Interviewer: The target is V-type ATP synthase subunit D from Haliscomenobacter: MVTNKIKRRLLRARVVLNQAIRQILEINRIRKQLPFFQNREAKEKEIEQDLKLLNKIAQQQAVLIRKYEEELETS

The starting nanobody, numbered sequentially along its chain, is: QLQLVESGGGLVQAGGSMRLSCAASGSISDNIMGWHRQAPGKQRELVAAILVGIALYDDSVKGRFTISRDNTKNTVYLQMNSLKVEDTAVYYCARIVIVGGKIVDYWGQGTQVTVSS

Designer: All structures and effects of changes here are inferred from a model's predictions, not measured.

Interviewer: What does Gly53→Thr in the binder's CDR2 do?

Designer: The mutant ranks far worse than the start, which stays. Gly53 has no consistent target contact, and with threonine the model cannot place the binder reliably, so contacts offer no explanation.

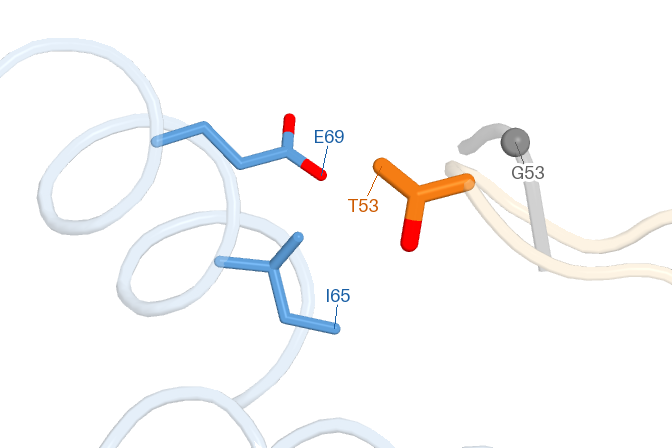
Gly53→Thr on the earlier pose near target Ile65 and Glu69, with the old side chain gray, the new orange and target residues blue. Only one of the repeated predictions is pictured each time, with dashes for its possible hydrogen bonds; the text counts only contacts that most of the models share.

Interviewer: And next door, Ile54→Val?

Designer: Predicted affinity rises sharply, making this the best design so far. Isoleucine lies against target Arg14, Leu17, Asn18, Ile21 and Ile65; valine keeps the first three. Binder Leu51 now reaches target Leu17, and the backbones of binder Ser29 and Ala55 hydrogen-bond to target Arg66 and Asn18, respectively. The smaller side chain may let the loop settle closer to the helices.

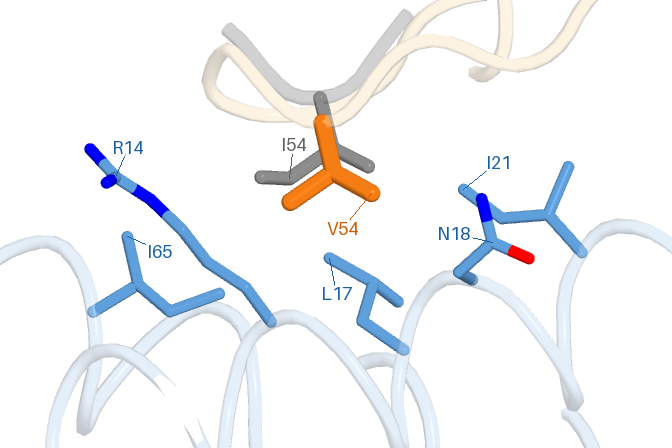
Ile54→Val with target Arg14, Leu17, Asn18, Ile21 and Ile65.

Interviewer: Keeping Val54, what about Ile32→Phe in CDR1 with Gly101→Gln in CDR3?

Designer: Computed binding goes down steeply. Ile32 rests on target Ile21 and Ile24, while Gly101 grazes target Glu48, Leu51 and Lys52. The mutant has no dependable placement; either larger residue might crowd the interface.

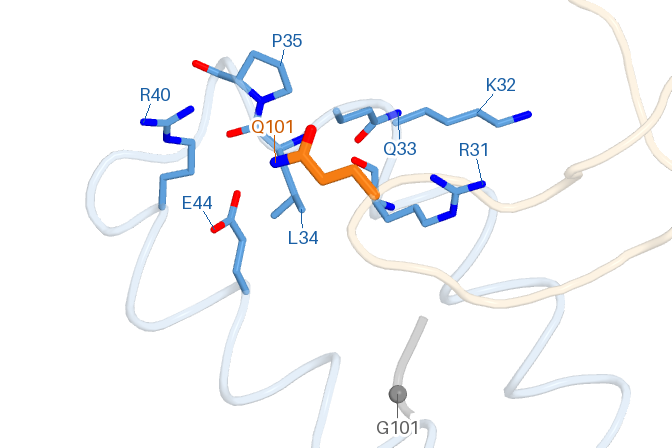
Gly101→Gln on the earlier pose, with target residues including Arg31, Lys32 and Glu44.

Interviewer: How about Leu56→Glu in CDR2 and Ile98→Lys in CDR3?

Designer: That is expected to be a much weaker binder. Glu56 retains leucine's contacts with target Ile21 and Arg22, adding a salt bridge to Arg22 and a hydrogen bond to Asn18. But Lys98 loses target Ile24 and only brushes Asn55, and the binder shifts, lifting its Ile32 off target Ile21 and Ile24. Charges may suit this hydrophobic patch poorly.

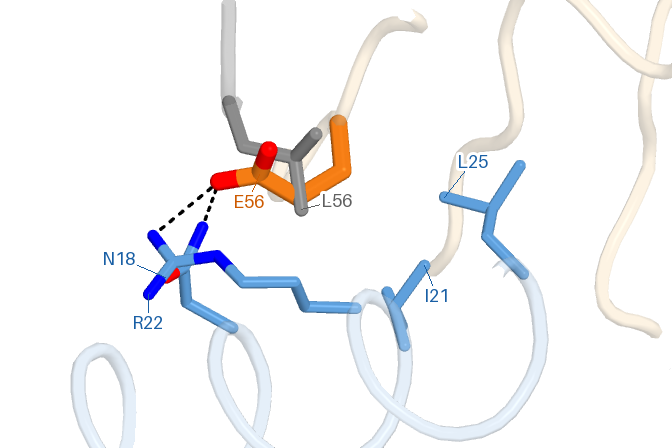
Leu56→Glu with target Asn18, Ile21, Arg22 and Leu25.

Interviewer: What happens with Ile103→Ser in CDR3?

Designer: Predicted affinity falls a long way. Ile103 sits against target Asn28, Arg31 and Leu51, with a backbone hydrogen bond to Arg31. Serine holds none of these, and the binder moves, breaking CDR1's links to target Arg66. Hydrophobic bulk here probably anchors CDR3.

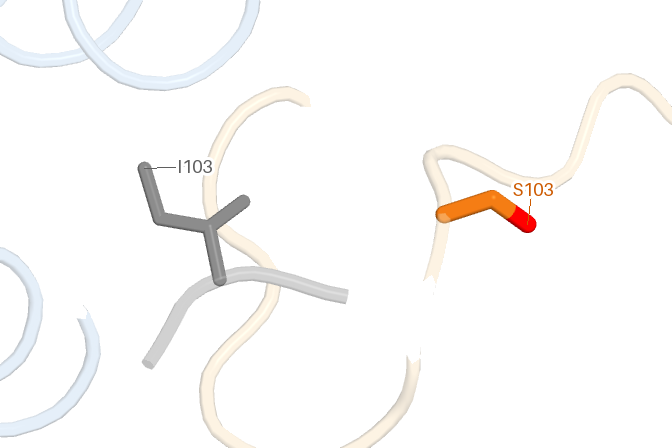
Ile103→Ser, with the old binder laid onto the new pose.

Interviewer: And Gly53→Thr together with Val104→Tyr in CDR3?

Designer: The pair ranks better and joins Val54 in the best design so far. Where glycine had no lasting contact, Thr53 hydrogen-bonds to target Arg14 and Glu69. Neither residue at 104 steadily touches the target. Threonine alone fared badly beside Ile54, so its effect may depend on Val54 or Tyr104, and neither new change can take sole credit.

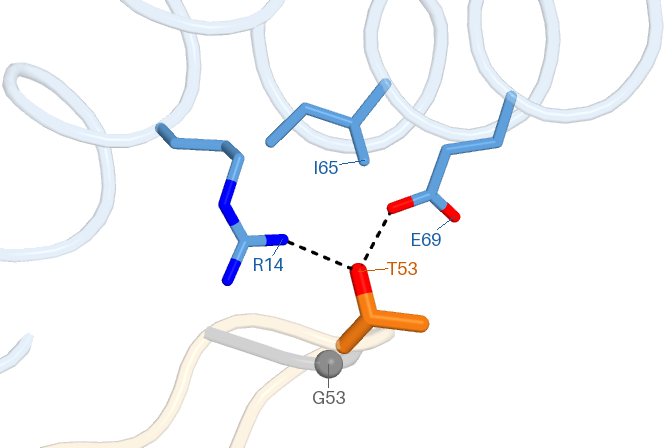
Gly53→Thr with target Arg14, Ile65 and Glu69.

Interviewer: From there, what does Ile96→Leu in CDR3 do?

Designer: Computed binding is about level, so Ile96 stays. Its packing against target Leu25 gives way to glancing contacts with Ile24, Leu25 and Asn28, suggesting a snug fit here matters little.

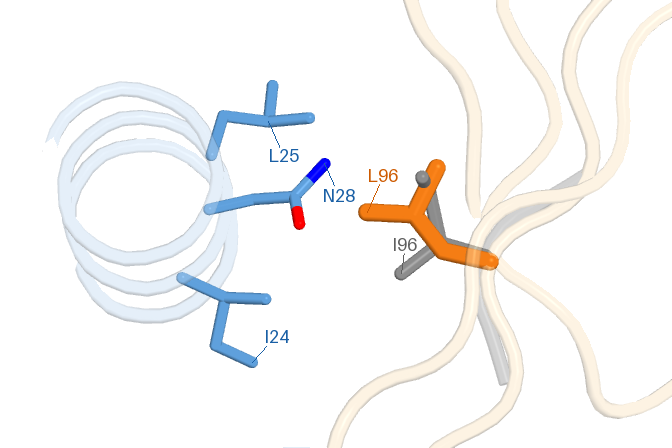
Ile96→Leu with target Ile24, Leu25 and Asn28.

Interviewer: What about Thr53→Arg with Asp105→Trp in CDR3?

Designer: By the model, it is far less likely to bind, and no reliable pose emerges. The changes remove Thr53's hydroxyl and the Asp105 carboxylate, which hydrogen-bonds to target Asn28 and pairs with Lys32. Either loss, or the added bulk, could be responsible.

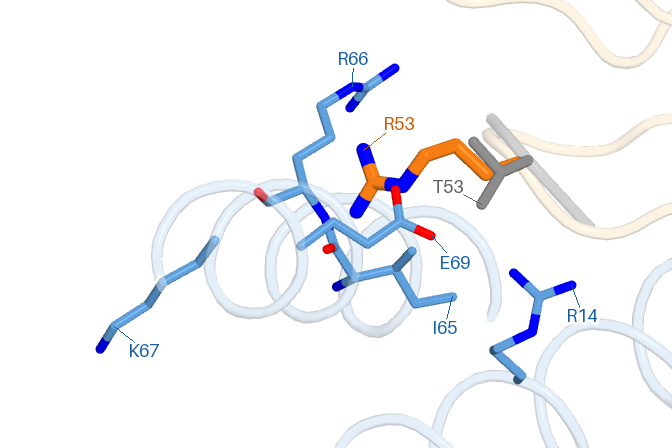
Thr53→Arg on the earlier pose, with target residues including Arg14, Arg66 and Glu69.

Interviewer: Suppose Thr53→Arg comes with Leu51→Ile in CDR2.

Designer: This also ranks far worse. Binder Ile51 touches target Leu17 and Ile21 as leucine does, but Arg53 loses the bonds to target Arg14 and Glu69 and approaches Arg66. Repulsion between positive charges is a plausible cause, though arginine is never tested alone.

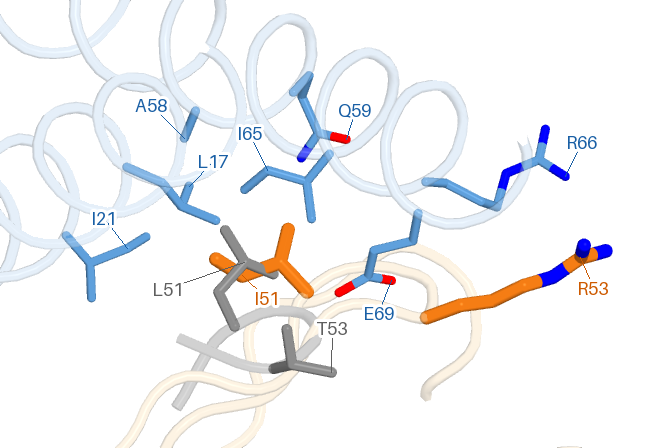
Leu51→Ile and Thr53→Arg, with target residues including Leu17, Ile21, Arg66 and Glu69.

Interviewer: How does Ala55→Asn in CDR2 fare?

Designer: Predicted affinity drops heavily. Ala55 bonds to target Asn18 through its backbone, which asparagine could also do, yet the model finds no convincing arrangement. The contacts leave this unexplained.

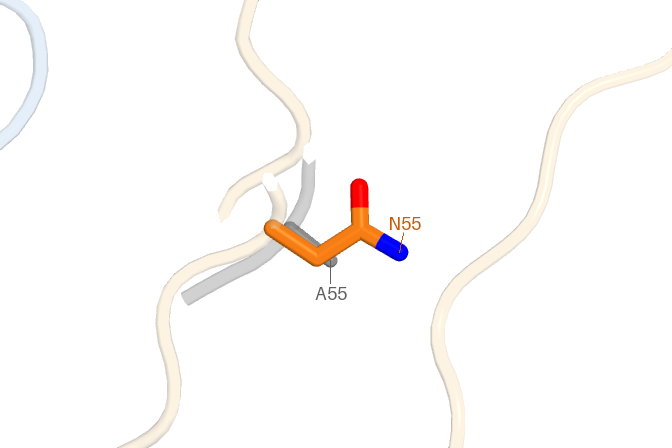
Ala55→Asn on the earlier pose.

Interviewer: And Ile32→Val?

Designer: It ranks about the same and is not carried forward. The shorter side chain keeps target Ile21 and lets go of Ile24, apparently at little cost.

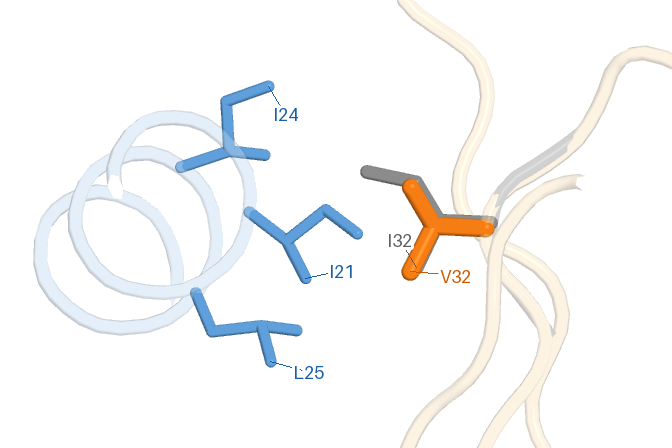
Ile32→Val with target Ile21, Ile24 and Leu25.

Interviewer: What of Ala49→Met in CDR2 plus Gly101→Trp?

Designer: A much weaker binder is expected, with no trustworthy pose. Ala49 skims target Ile21 and Leu25, and Gly101 skims the helix around target Glu48. There may be little spare room, but both mutants that enlarge Gly101 carry a second change, so the blame is uncertain.

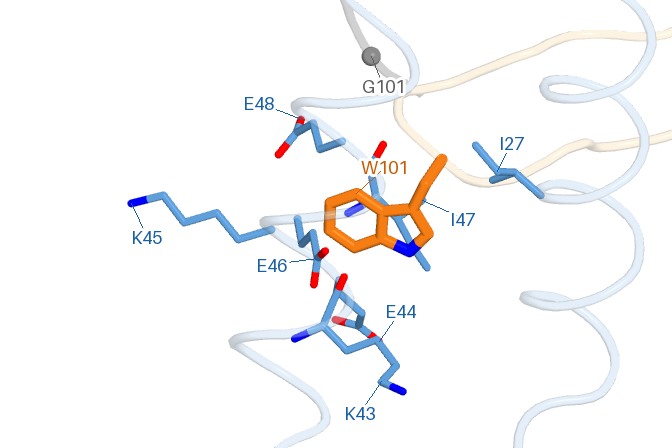
Gly101→Trp on the earlier pose, with target Ile27 and Lys43 through Glu48.

Interviewer: What does Ile98→Val do?

Designer: Predicted affinity hardly moves, and Ile98 stays. Valine loses target Ile24 but still meets Asn55, so a smaller hydrophobic residue seems sufficient.

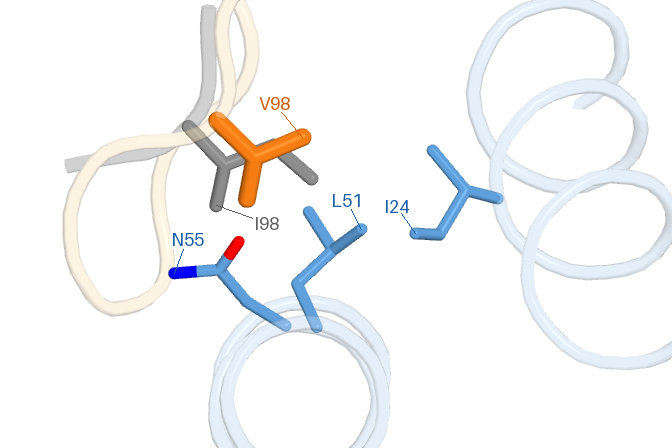
Ile98→Val with target Ile24, Leu51 and Asn55.

Interviewer: And Thr53→Asp with Asp105→Glu?

Designer: The ranking is essentially unchanged, so neither is kept. Asp53 trades threonine's hydrogen bonds for a salt bridge with target Arg14, but sits near the negative Glu69. Glu105 keeps target Asn28 and Lys32 and adds a bridge to Arg31, while binder Leu46 and Ile96 lose target Leu25. Gains and losses may cancel.

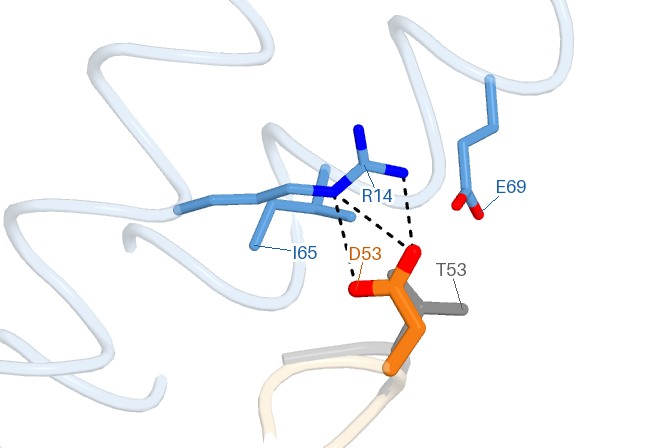
Thr53→Asp with target Arg14, Ile65 and Glu69.

Interviewer: What if Ile32→Val is combined with Val54→Ile?

Designer: Computed binding goes down sharply. Val54 fits against target Arg14, Leu17, Asn18 and Ile21, whereas the mutant cannot be placed with confidence. Since Ile32→Val alone is tolerated, the extra carbon at 54 is the likely culprit.

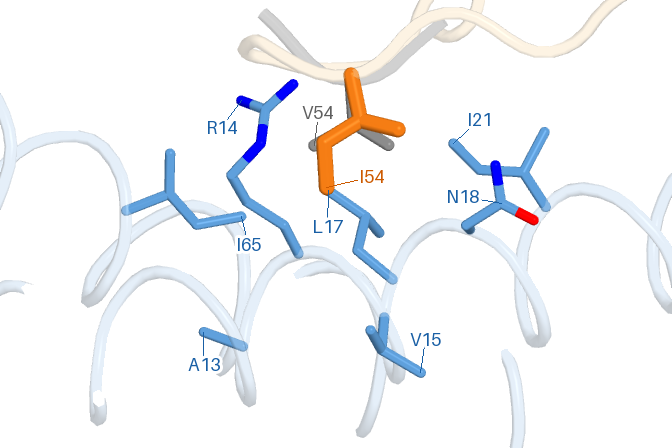
Val54→Ile on the earlier pose, with target residues including Arg14, Leu17, Asn18 and Ile21.

Interviewer: How about Leu51→Val and Leu56→Ala?

Designer: This mutant ranks worse. Binder Val51 still meets target Leu17 and Ile21, but Ala56 loses Ile21, keeping only Arg22. Binder Tyr57 gains a backbone hydrogen bond to that arginine, while binder Ser29, Ile32 and Ile96 lose contacts. Thinner cover over target Ile21 may explain the decline.

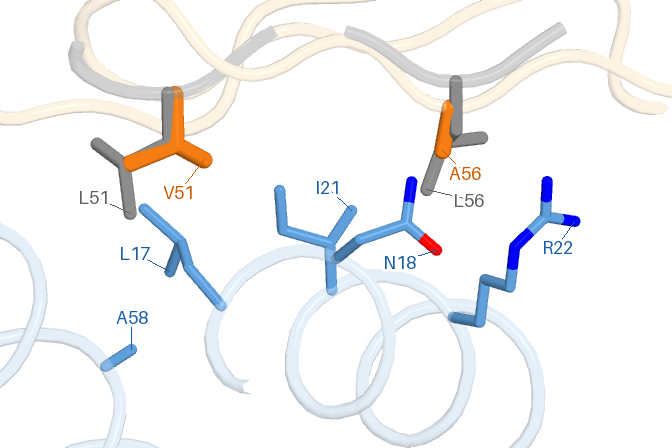
Leu51→Val and Leu56→Ala with target Leu17, Asn18, Ile21, Arg22 and Ala58.

Interviewer: And Ser29→Gln in CDR1?

Designer: By the model, it is about as likely to bind, so serine stays. Both residues reach target Arg66 through the backbone, which probably makes the side chain unimportant.

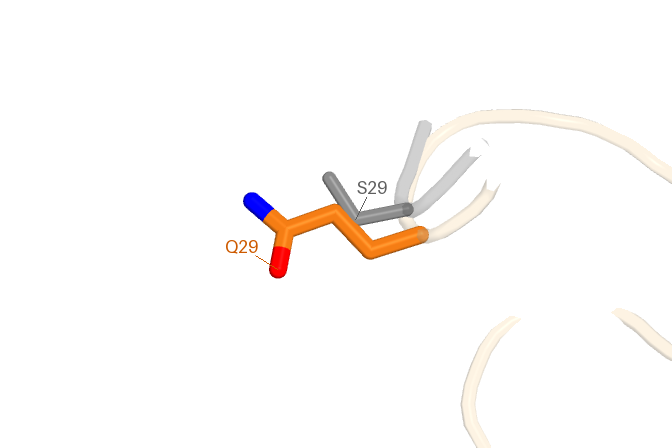
Ser29→Gln in close-up.

Interviewer: What about Leu51→Arg with Ile103→Val?

Designer: Predicted affinity falls steeply. Binder Arg51 gives up leucine's packing on target Leu17 and Ile21, merely grazing Gln19 and Ile21. Val103 loses its hold on target Asn28, Arg31 and Leu51, and the binder shifts, losing CDR1's links to target Arg66. A charge on the hydrophobic patch, a shortened anchor, or both could do this.

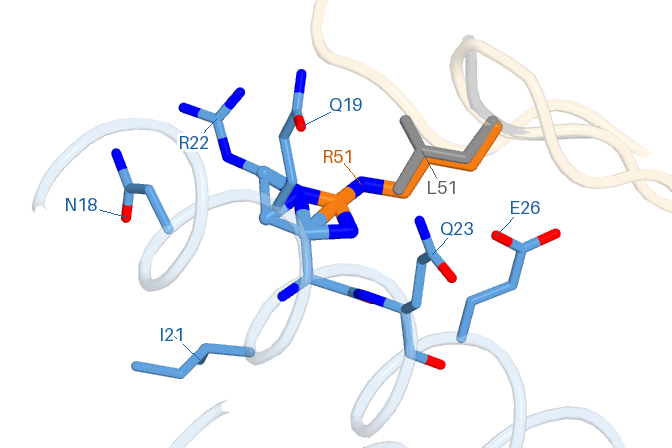
Leu51→Arg, with the old binder laid onto the new pose near target residues including Gln19, Ile21 and Arg22.

Interviewer: Which design is best overall?

Designer: The one carrying Gly53→Thr, Ile54→Val and Val104→Tyr, which ranks far better than the start and has a confidently predicted interface: QLQLVESGGGLVQAGGSMRLSCAASGSISDNIMGWHRQAPGKQRELVAAILVTVALYDDSVKGRFTISRDNTKNTVYLQMNSLKVEDTAVYYCARIVIVGGKIYDYWGQGTQVTVSS

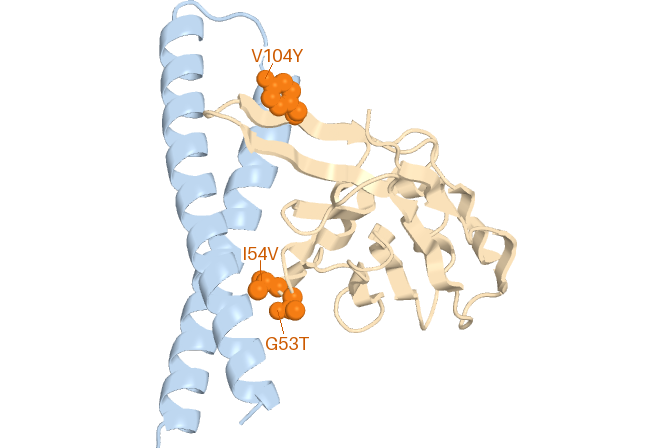
The final complex, with the target pale blue, the binder pale orange and side chains that differ from the start as orange spheres.

Interviewer: What does this target want from a binder?

Designer: The predictions favor aliphatic side chains at binder positions 32, 51, 56 and 98, covering the helical strip of target Leu17, Ile21 and Ile24. Valine suffices at 32 or 98 and is preferred to isoleucine at 54, while isoleucine appears to be the anchor at 103.

Polar contacts surround that core: binder Thr53 with target Arg14 and Glu69, binder Asp30 with target Arg66, and an acid at binder 105 with target Lys32. Thr53 is favored only in the company of Val54 and Tyr104.

The predictions argue against serine at binder 103 and asparagine at 55. Less certainly, because those changes come in pairs, they also disfavor arginine at 53, charges at 51, 56 or 98, and bulky residues at 32, 49, 101 or 105.